The starting design is a 116-residue nanobody (VHH) directed at the sulfurtransferase TusB from Vibrio.

Starting nanobody: QLQLVESGGGLVQAGGSMRLSCAASGTFDLAIMGWHRQAPGKQRELVAKIRGGTPSYDDSVKGRFTISRDNTKNTVYLQMNSLKVEDTAVYYCAALDSSDGLTGYWGQGTQVTVSS

TusB target: MLHIVKDTAKLALAQRYCLAEDSIILVEEAVYMSNPSAGSFLLLDDLNRVYVLLEDLCARGVQDLCSVQITKVDFSGLVELTTNHEKSITW

Here is the predicted structure of the unmutated complex.
Amino acid sequence: MLHIVKDTAKLALAQRYCLAEDSIILVEEAVYMSNPSAGSFLLLDDLNRVYVLLEDLCARGVQDLCSVQITKVDFSGLVELTTNHEKSITW
Amino acid sequence: QLQLVESGGGLVQAGGSMRLSCAASGTFDLAIMGWHRQAPGKQRELVAKIRGGTPSYDDSVKGRFTISRDNTKNTVYLQMNSLKVEDTAVYYCAALDSSDGLTGYWGQGTQVTVSS
Repeated sequence: MLHIVKDTAKLALAQRYCLAEDSIILVEEAVYMSNPSAGSFLLLDDLNRVYVLLEDLCARGVQDLCSVQITKVDFSGLVELTTNHEKSITW
Repeated sequence: QLQLVESGGGLVQAGGSMRLSCAASGTFDLAIMGWHRQAPGKQRELVAKIRGGTPSYDDSVKGRFTISRDNTKNTVYLQMNSLKVEDTAVYYCAALDSSDGLTGYWGQGTQVTVSS
């Protein structure tokens, strides 16, 4: 399952529903969590399954602050993530 | 507020070992504790973390570093073996407090310097 997280406040809940094969993509305001110096970065419990939408980083001017330990994807990469998972949930 | 106190940093020769400790002040329900590091001119990066007794590591330290936690003391340890010059960084303790809705905390950092 792909978990699309728009709101930082929902990440903890999204991670509780994550199975071993699930992925998380950070979009909209949640992209700020990708900054490794931010306190909210600590909420990410497994960086290996975490993606962040490049378009939303760029729209906010924070693409250079994004952790190299998180996979950046563009919109076509988001489409590919949705095809690699049976279902998506938005948070 | 919660305070994280790191200790154990210093200077070590390449190939050597060092153990870091981090104690959380007070009594808290810390869901995750871990270690991050920041070399000069680089981003802070996750090194290791432990949740519920289950450790995870960045690939650059697997097999060399071991994280462990004493839940009765809210203390996390990082045993660093086979140290390399590229391990030189400020090491930050990090904790996620689950008692008030998942608040993240950073320690002040401790310098680890690996000389060749």

All structures and binding effects described here come from a computer model, not from measurements at the bench. Residues are numbered sequentially along each chain, without an antibody numbering scheme.

The nanobody leans heavily on its framework. Its H36, W106 and CDR3 residue A94 gather around target L42, while its L96 and L102 rest on target L43. From CDR2, K49 hydrogen-bonds to the backbone of target L44 and D45, R51 forms a salt bridge with target D45, and D58 hydrogen-bonds to target Q69. Framework residues Q43 and L46 add hydrogen bonds along the target loop from C66 to Q69.

What happens when CDR3 takes the changes D97L/G101S/T103S?

Result: Computed binding goes up, and this variant becomes the current lead. The new side chains do little directly: L97 has no stable partner, S101 grazes target L43, and S103 grazes target G39, S40 and L43. Nearby, however, binder G104 gains a backbone-to-backbone hydrogen bond with target G39, and binder W106 gains one to the backbone of target S37. Binder L102 shifts to target A9. The loop may be settling into a better position, though no single change can take the credit.

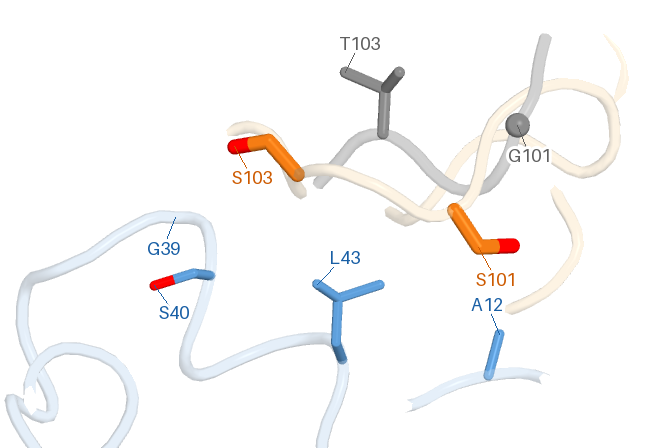
T103S and G101S are shown near target A12, G39, S40 and L43, with old side chains in gray, new ones in orange and target residues in blue. The close-ups each come from a single predicted structure, whose polar contacts are dashed; a bond that most other predictions lack is treated as absent in the text.

Building on that lead, how does K49R/S101V/S103D fare?

Result: Computed binding goes down. R49 adds a salt bridge with target D45 and V101 settles against target L43, but D103 loses touch with the target. Binder H36 also leaves target F41, and binder A94 leaves target L42. The new contacts may not repay the disturbance to this hydrophobic cluster.

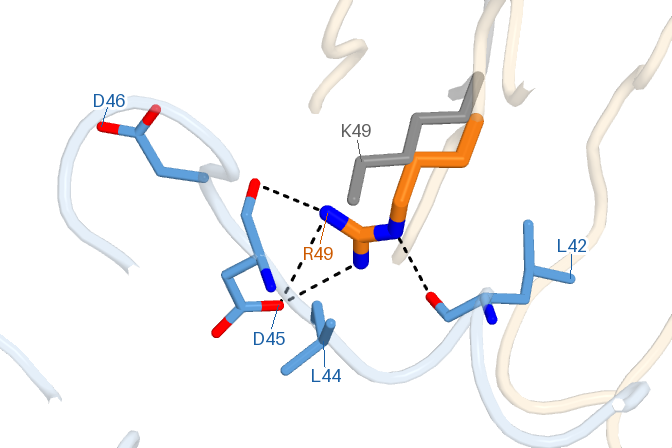
K49R is shown beside target L42, L44, D45 and D46.

What would you expect from R51D/L96Q/L102W?

Result: Computed binding goes down sharply. The model cannot place this variant reliably, so only the old contacts offer clues. D51 puts a negative charge where arginine pairs with target D45, and Q96 puts a polar group where leucine meets target L43. Either could be costly, as could the bulk of W102 near target A9.

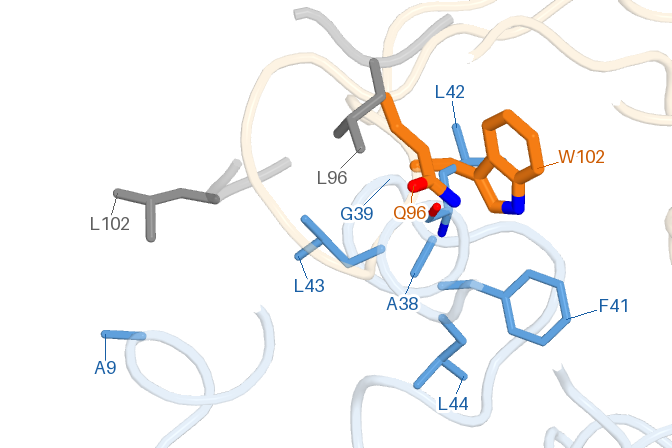
L102W and L96Q are laid onto the lead's pose, near target A9, L42 and L43.

Where does G52D/S98R/S103K take the design?

Result: Down, in computed binding. Binder positions 52 and 98 have no lasting target contact before or after, and K103 only brushes target L43. The backbone bond between binder G104 and target G39 disappears, which is a plausible source of the decline.

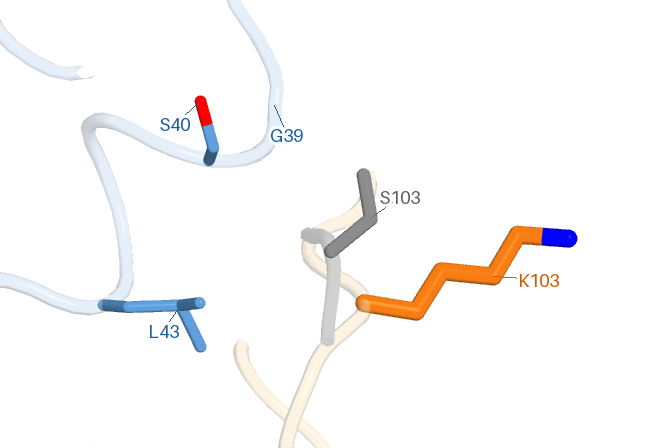
S103K appears with target G39, S40 and L43.

Suppose two small CDR3 residues grow, as in A95L/G104V. What follows?

Result: A large fall in computed binding follows. L95 loses alanine's light touch on target L42, and V104 rests against target G39 in place of glycine's hydrogen bond. Binder H36 comes off target L42 as well. The added bulk seems to shift the interface instead of filling it.

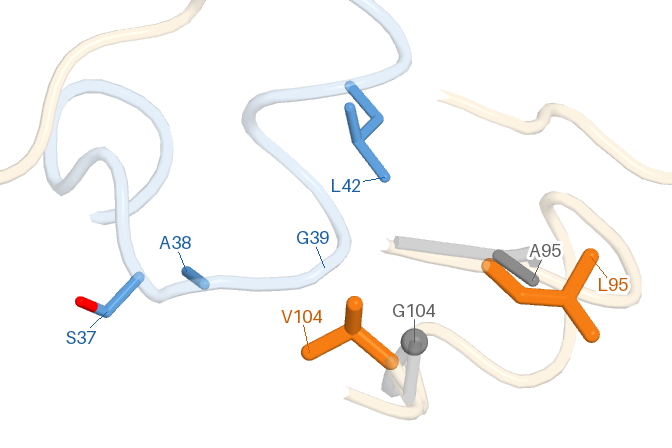
G104V and A95L are shown near target S37, A38, G39 and L42, with the old binder laid onto the new pose.

How about K49H/D58T/G104T?

Result: Computed binding goes far down, and no dependable arrangement of the complex emerges. In the lead, each replaced residue makes a hydrogen bond: K49 to the backbone of target D45, D58 to target Q69, and G104 to target G39. Histidine lacks lysine's reach and threonine restricts the backbone more than glycine, but their effects cannot be separated here.

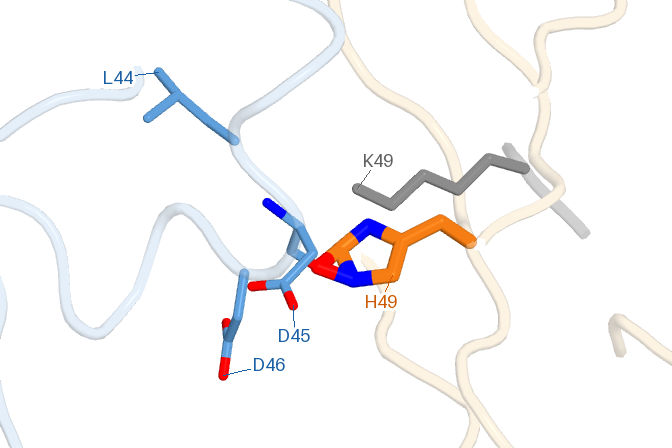
K49H is drawn with target L44, D45 and D46.

Which way does D58S/A94L move the prediction?

Result: It sends computed binding steeply down. S58 only skims target Q69, without aspartate's hydrogen bond. L94 still lies against target L42, but binder H36 no longer does, and binder K49 loses its bond to the backbone of target D45. A larger residue at 94 may crowd its neighbours away.

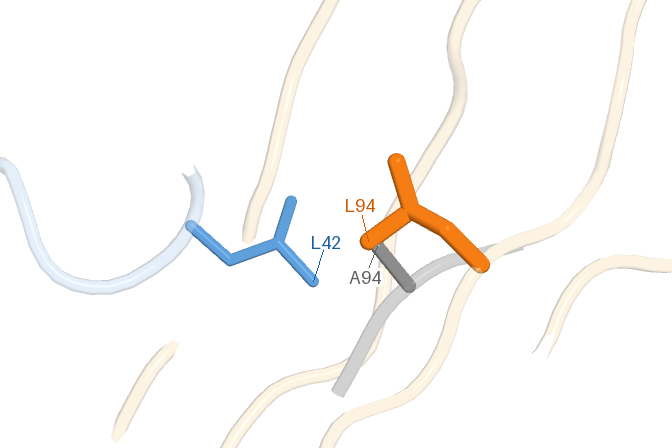
A94L is shown next to target L42.

What does S101V/G104K do?

Result: Computed binding drops a long way. With no trustworthy placement, the new contacts are unknown. In the lead, binder G104 lies backbone to backbone with target G39, and such a close approach may leave no room for lysine.

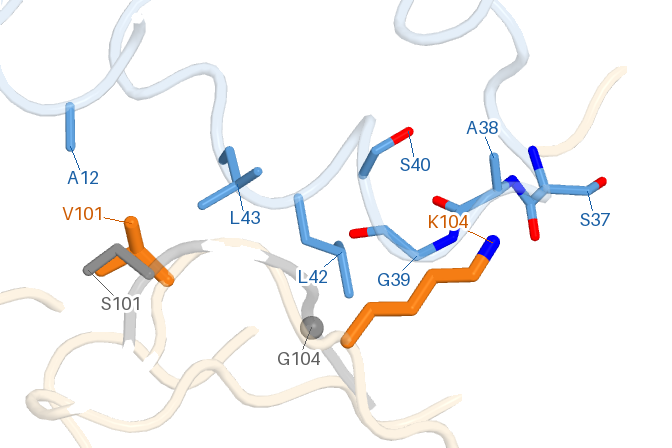
G104K and S101V are overlaid on the lead's pose, near target A12, G39, L42 and L43.

And if the changes are K49Y/D58R/L102R?

Result: Computed binding goes down heavily, and the model finds no convincing fit. The variant replaces the binder's hydrogen-bond partners for the target D45 backbone and target Q69, and it puts a charge where leucine meets the nonpolar target A9. Any of these could contribute.

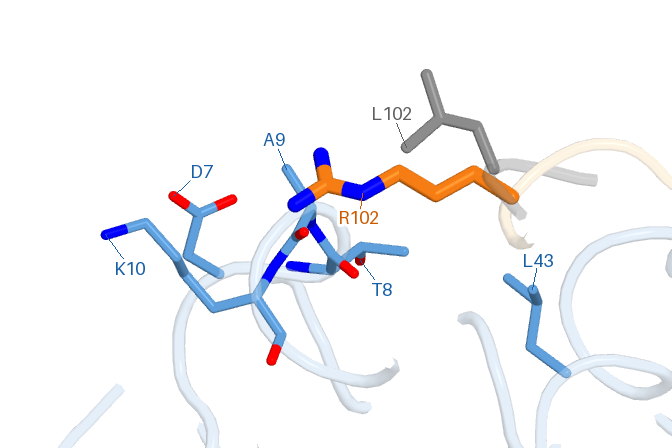
L102R is laid onto the lead's pose, near target D7, T8, A9, K10 and L43.

How does the neighbouring pair S103W/G104T turn out?

Result: The loss in computed binding is large, and the binder's position is uncertain. In the lead, its small S103 and G104 run close along target G39. A bulky indole followed by a branched side chain probably cannot follow the same path.

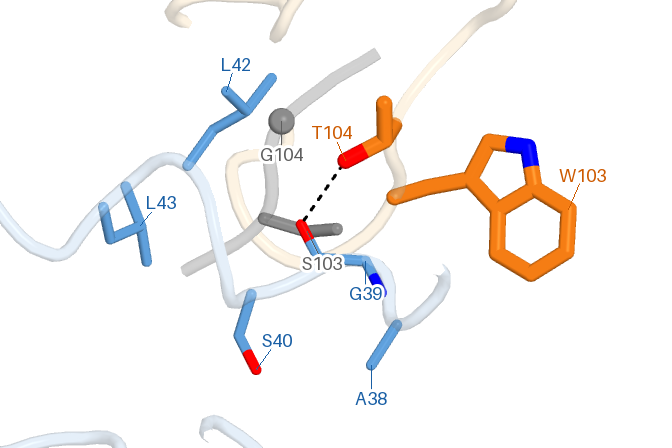
G104T and S103W appear beside target A38, G39, S40, L42 and L43.

What comes of S56N/S101L/L102G?

Result: Computed binding goes down markedly. N56 brushes target D45 and D46, L101 brushes target A12 and L43, and G102 gives up leucine's contact with target A9. The hydrogen bonds from binder G104 to target G39 and from binder W106 to target S37 both vanish. A flexible glycine at 102 may loosen the stretch of loop that supports them.

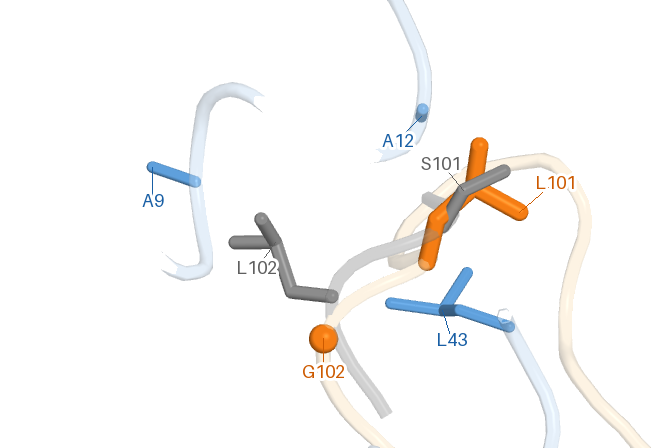
L102G and S101L are shown with target A9, A12 and L43.

What is your guess for K49E/R51S/Y105N?

Result: Computed binding falls far below the lead's, with no reliable structure to inspect. The binder's positive K49 and R51 both face target D45, so making one acidic and the other neutral probably turns attraction into repulsion. Binder Y105 only grazes target L42 in the lead, and the part played by its replacement is unclear.

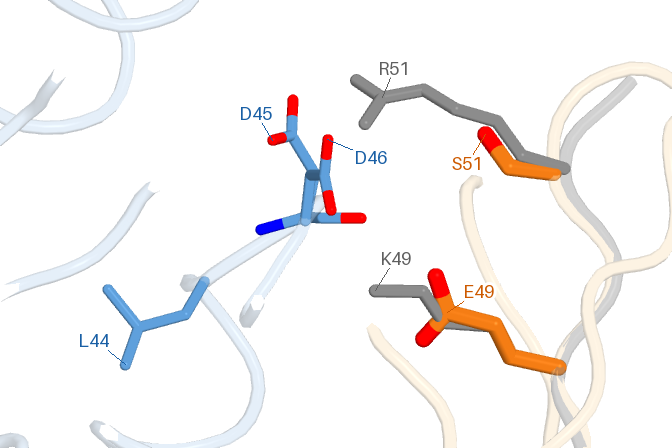
K49E and R51S are overlaid on the lead's pose, beside target L44, D45 and D46.

Does S101F/Y105I raise or lower computed binding?

Result: It lowers computed binding. F101 now rests on target A12, and I105 touches target L42 as lightly as tyrosine does. Nothing is lost elsewhere, so the contacts do not explain the decline.

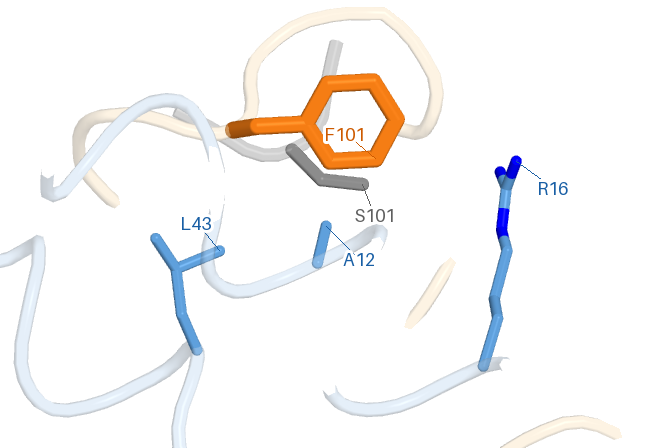
S101F is drawn near target A12, R16 and L43.

What happens with L97D/S99E/S103T, which restores the starting residues at 97 and 103?

Result: Computed binding goes down. E99 forms a salt bridge with target R16, while D97 and T103 hold no stable contact. Meanwhile binder L102 leaves target A9, binder R44 leaves target P36, and binder K49 switches from the backbone of target D45 to that of target L42. The added charge pair apparently does not offset the rest.

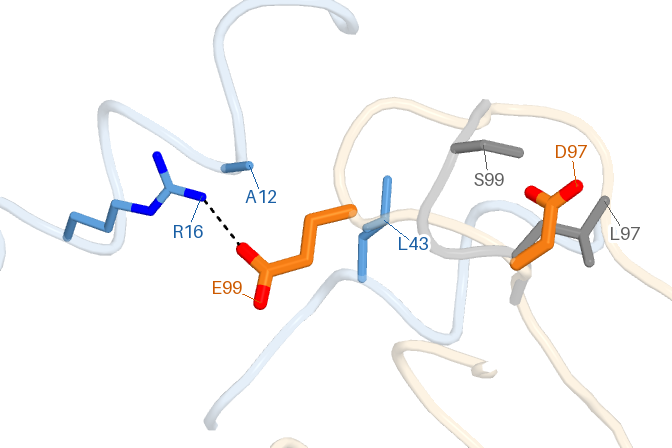
S99E and L97D are shown with target A12, R16 and L43, the old binder laid onto the new pose.

How does the design respond to R51M/S103D/G104R?

Result: With a steep drop in computed binding. The model settles on no clear placement. Methionine at 51 cannot form a salt bridge with target D45, and arginine at 104 brings a long side chain to the close approach with target G39, so separate anchors may be failing together.

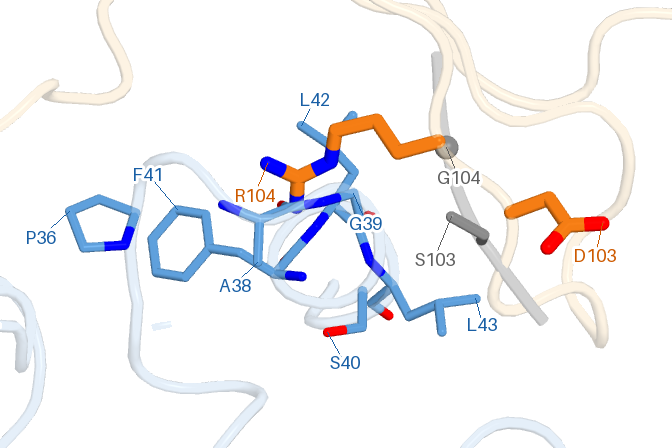
G104R and S103D are laid onto the lead's pose, near target A38, G39, S40, L42 and L43.

What do you predict for I32V/L102I?

Result: Computed binding goes up, making this variant the current lead. Binder position 32 has no persistent target contact with either residue. At 102, leucine's contact with target A9 gives way to isoleucine's light touch on target S40 and L43. The contacts offer little explanation, though one or both changes might help the loops sit more comfortably.

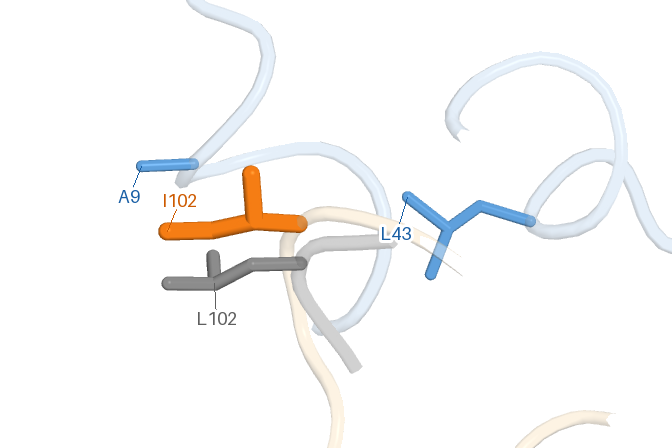
L102I is shown with target A9 and L43.

With V32 and I102 carried forward, what does D100R/G104L bring?

Result: Computed binding goes a long way down, and the complex cannot be modelled with confidence. In the lead, binder D100 only skims target L43, whereas G104 bonds to target G39. The charge reversal may matter, but the outcome matches that of every other variant lacking this glycine.

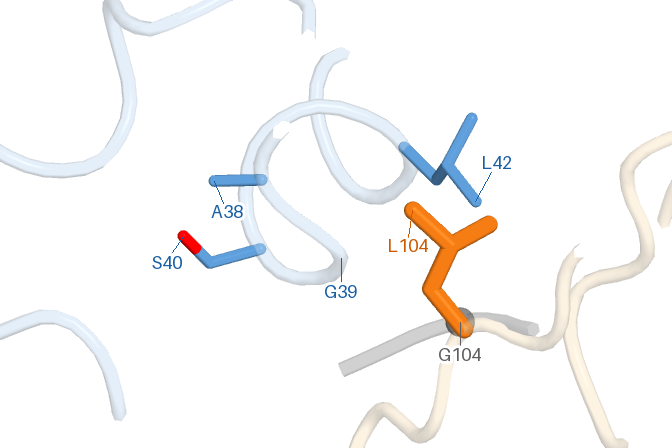
G104L is overlaid on the lead's pose, near target A38, G39, S40 and L42.

Where does R51Y/S101L land?

Result: Far below the current lead in computed binding. Y51 and L101 both lie against target L43, but the salt bridge with target D45 is gone. Binder K49 also loses its bond to that residue's backbone, and binder H36 leaves target F41. Extra hydrophobic contact seems a poor substitute for the polar grip on target D45.

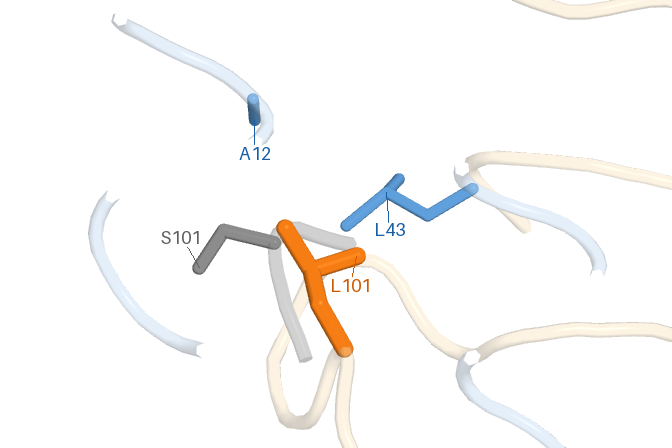
S101L appears beside target A12 and L43.

The best design overall is therefore the current lead, which carries I32V/D97L/G101S/L102I/T103S. Its computed binding is far above that of the start, and its interface is predicted with moderate confidence.

Final nanobody: QLQLVESGGGLVQAGGSMRLSCAASGTFDLAVMGWHRQAPGKQRELVAKIRGGTPSYDDSVKGRFTISRDNTKNTVYLQMNSLKVEDTAVYYCAALLSSDSISGYWGQGTQVTVSS

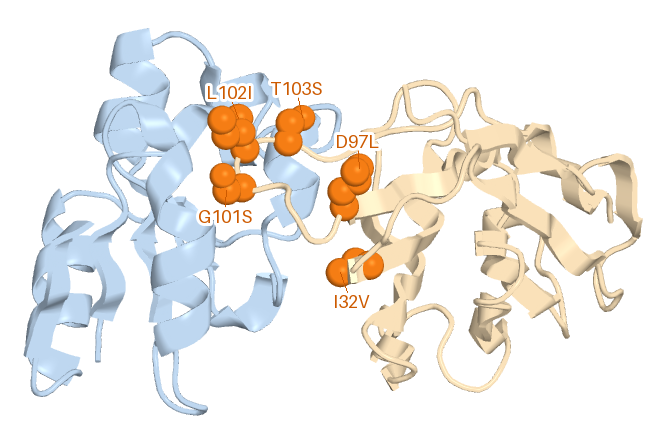
The whole final complex is shown with the target in pale blue, the binder in pale orange and the side chains that differ from the start as orange spheres.

So what does TusB want from a binder? Every variant combines changes, so the preferences at single positions are inferences. The predictions favor a close-fitting cover for target F41, L42 and L43, supplied by the rings of binder H36 and W106, a small A94 and a nonpolar L96. They favor positive side chains at binder 49 and 51, lysine for the backbone of target L44 and D45 and arginine for that aspartate's charge. Binder D58 offers a hydrogen bond to target Q69, and framework Q43 and L46, never varied here, hold the same target loop.

In CDR3, the predictions favor glycine at 104, its backbone bonded to target G39, with nearby binder W106 bonded to target S37. Small serines at binder 101 and 103 and an aliphatic residue at 102 suit that arrangement. They argue against any side chain at 104, extra bulk at 94 or 95, loss of positive charge at 49 or 51, and replacement of D58. New contacts at the rim are not expected to improve binding when they come at the expense of these central ones.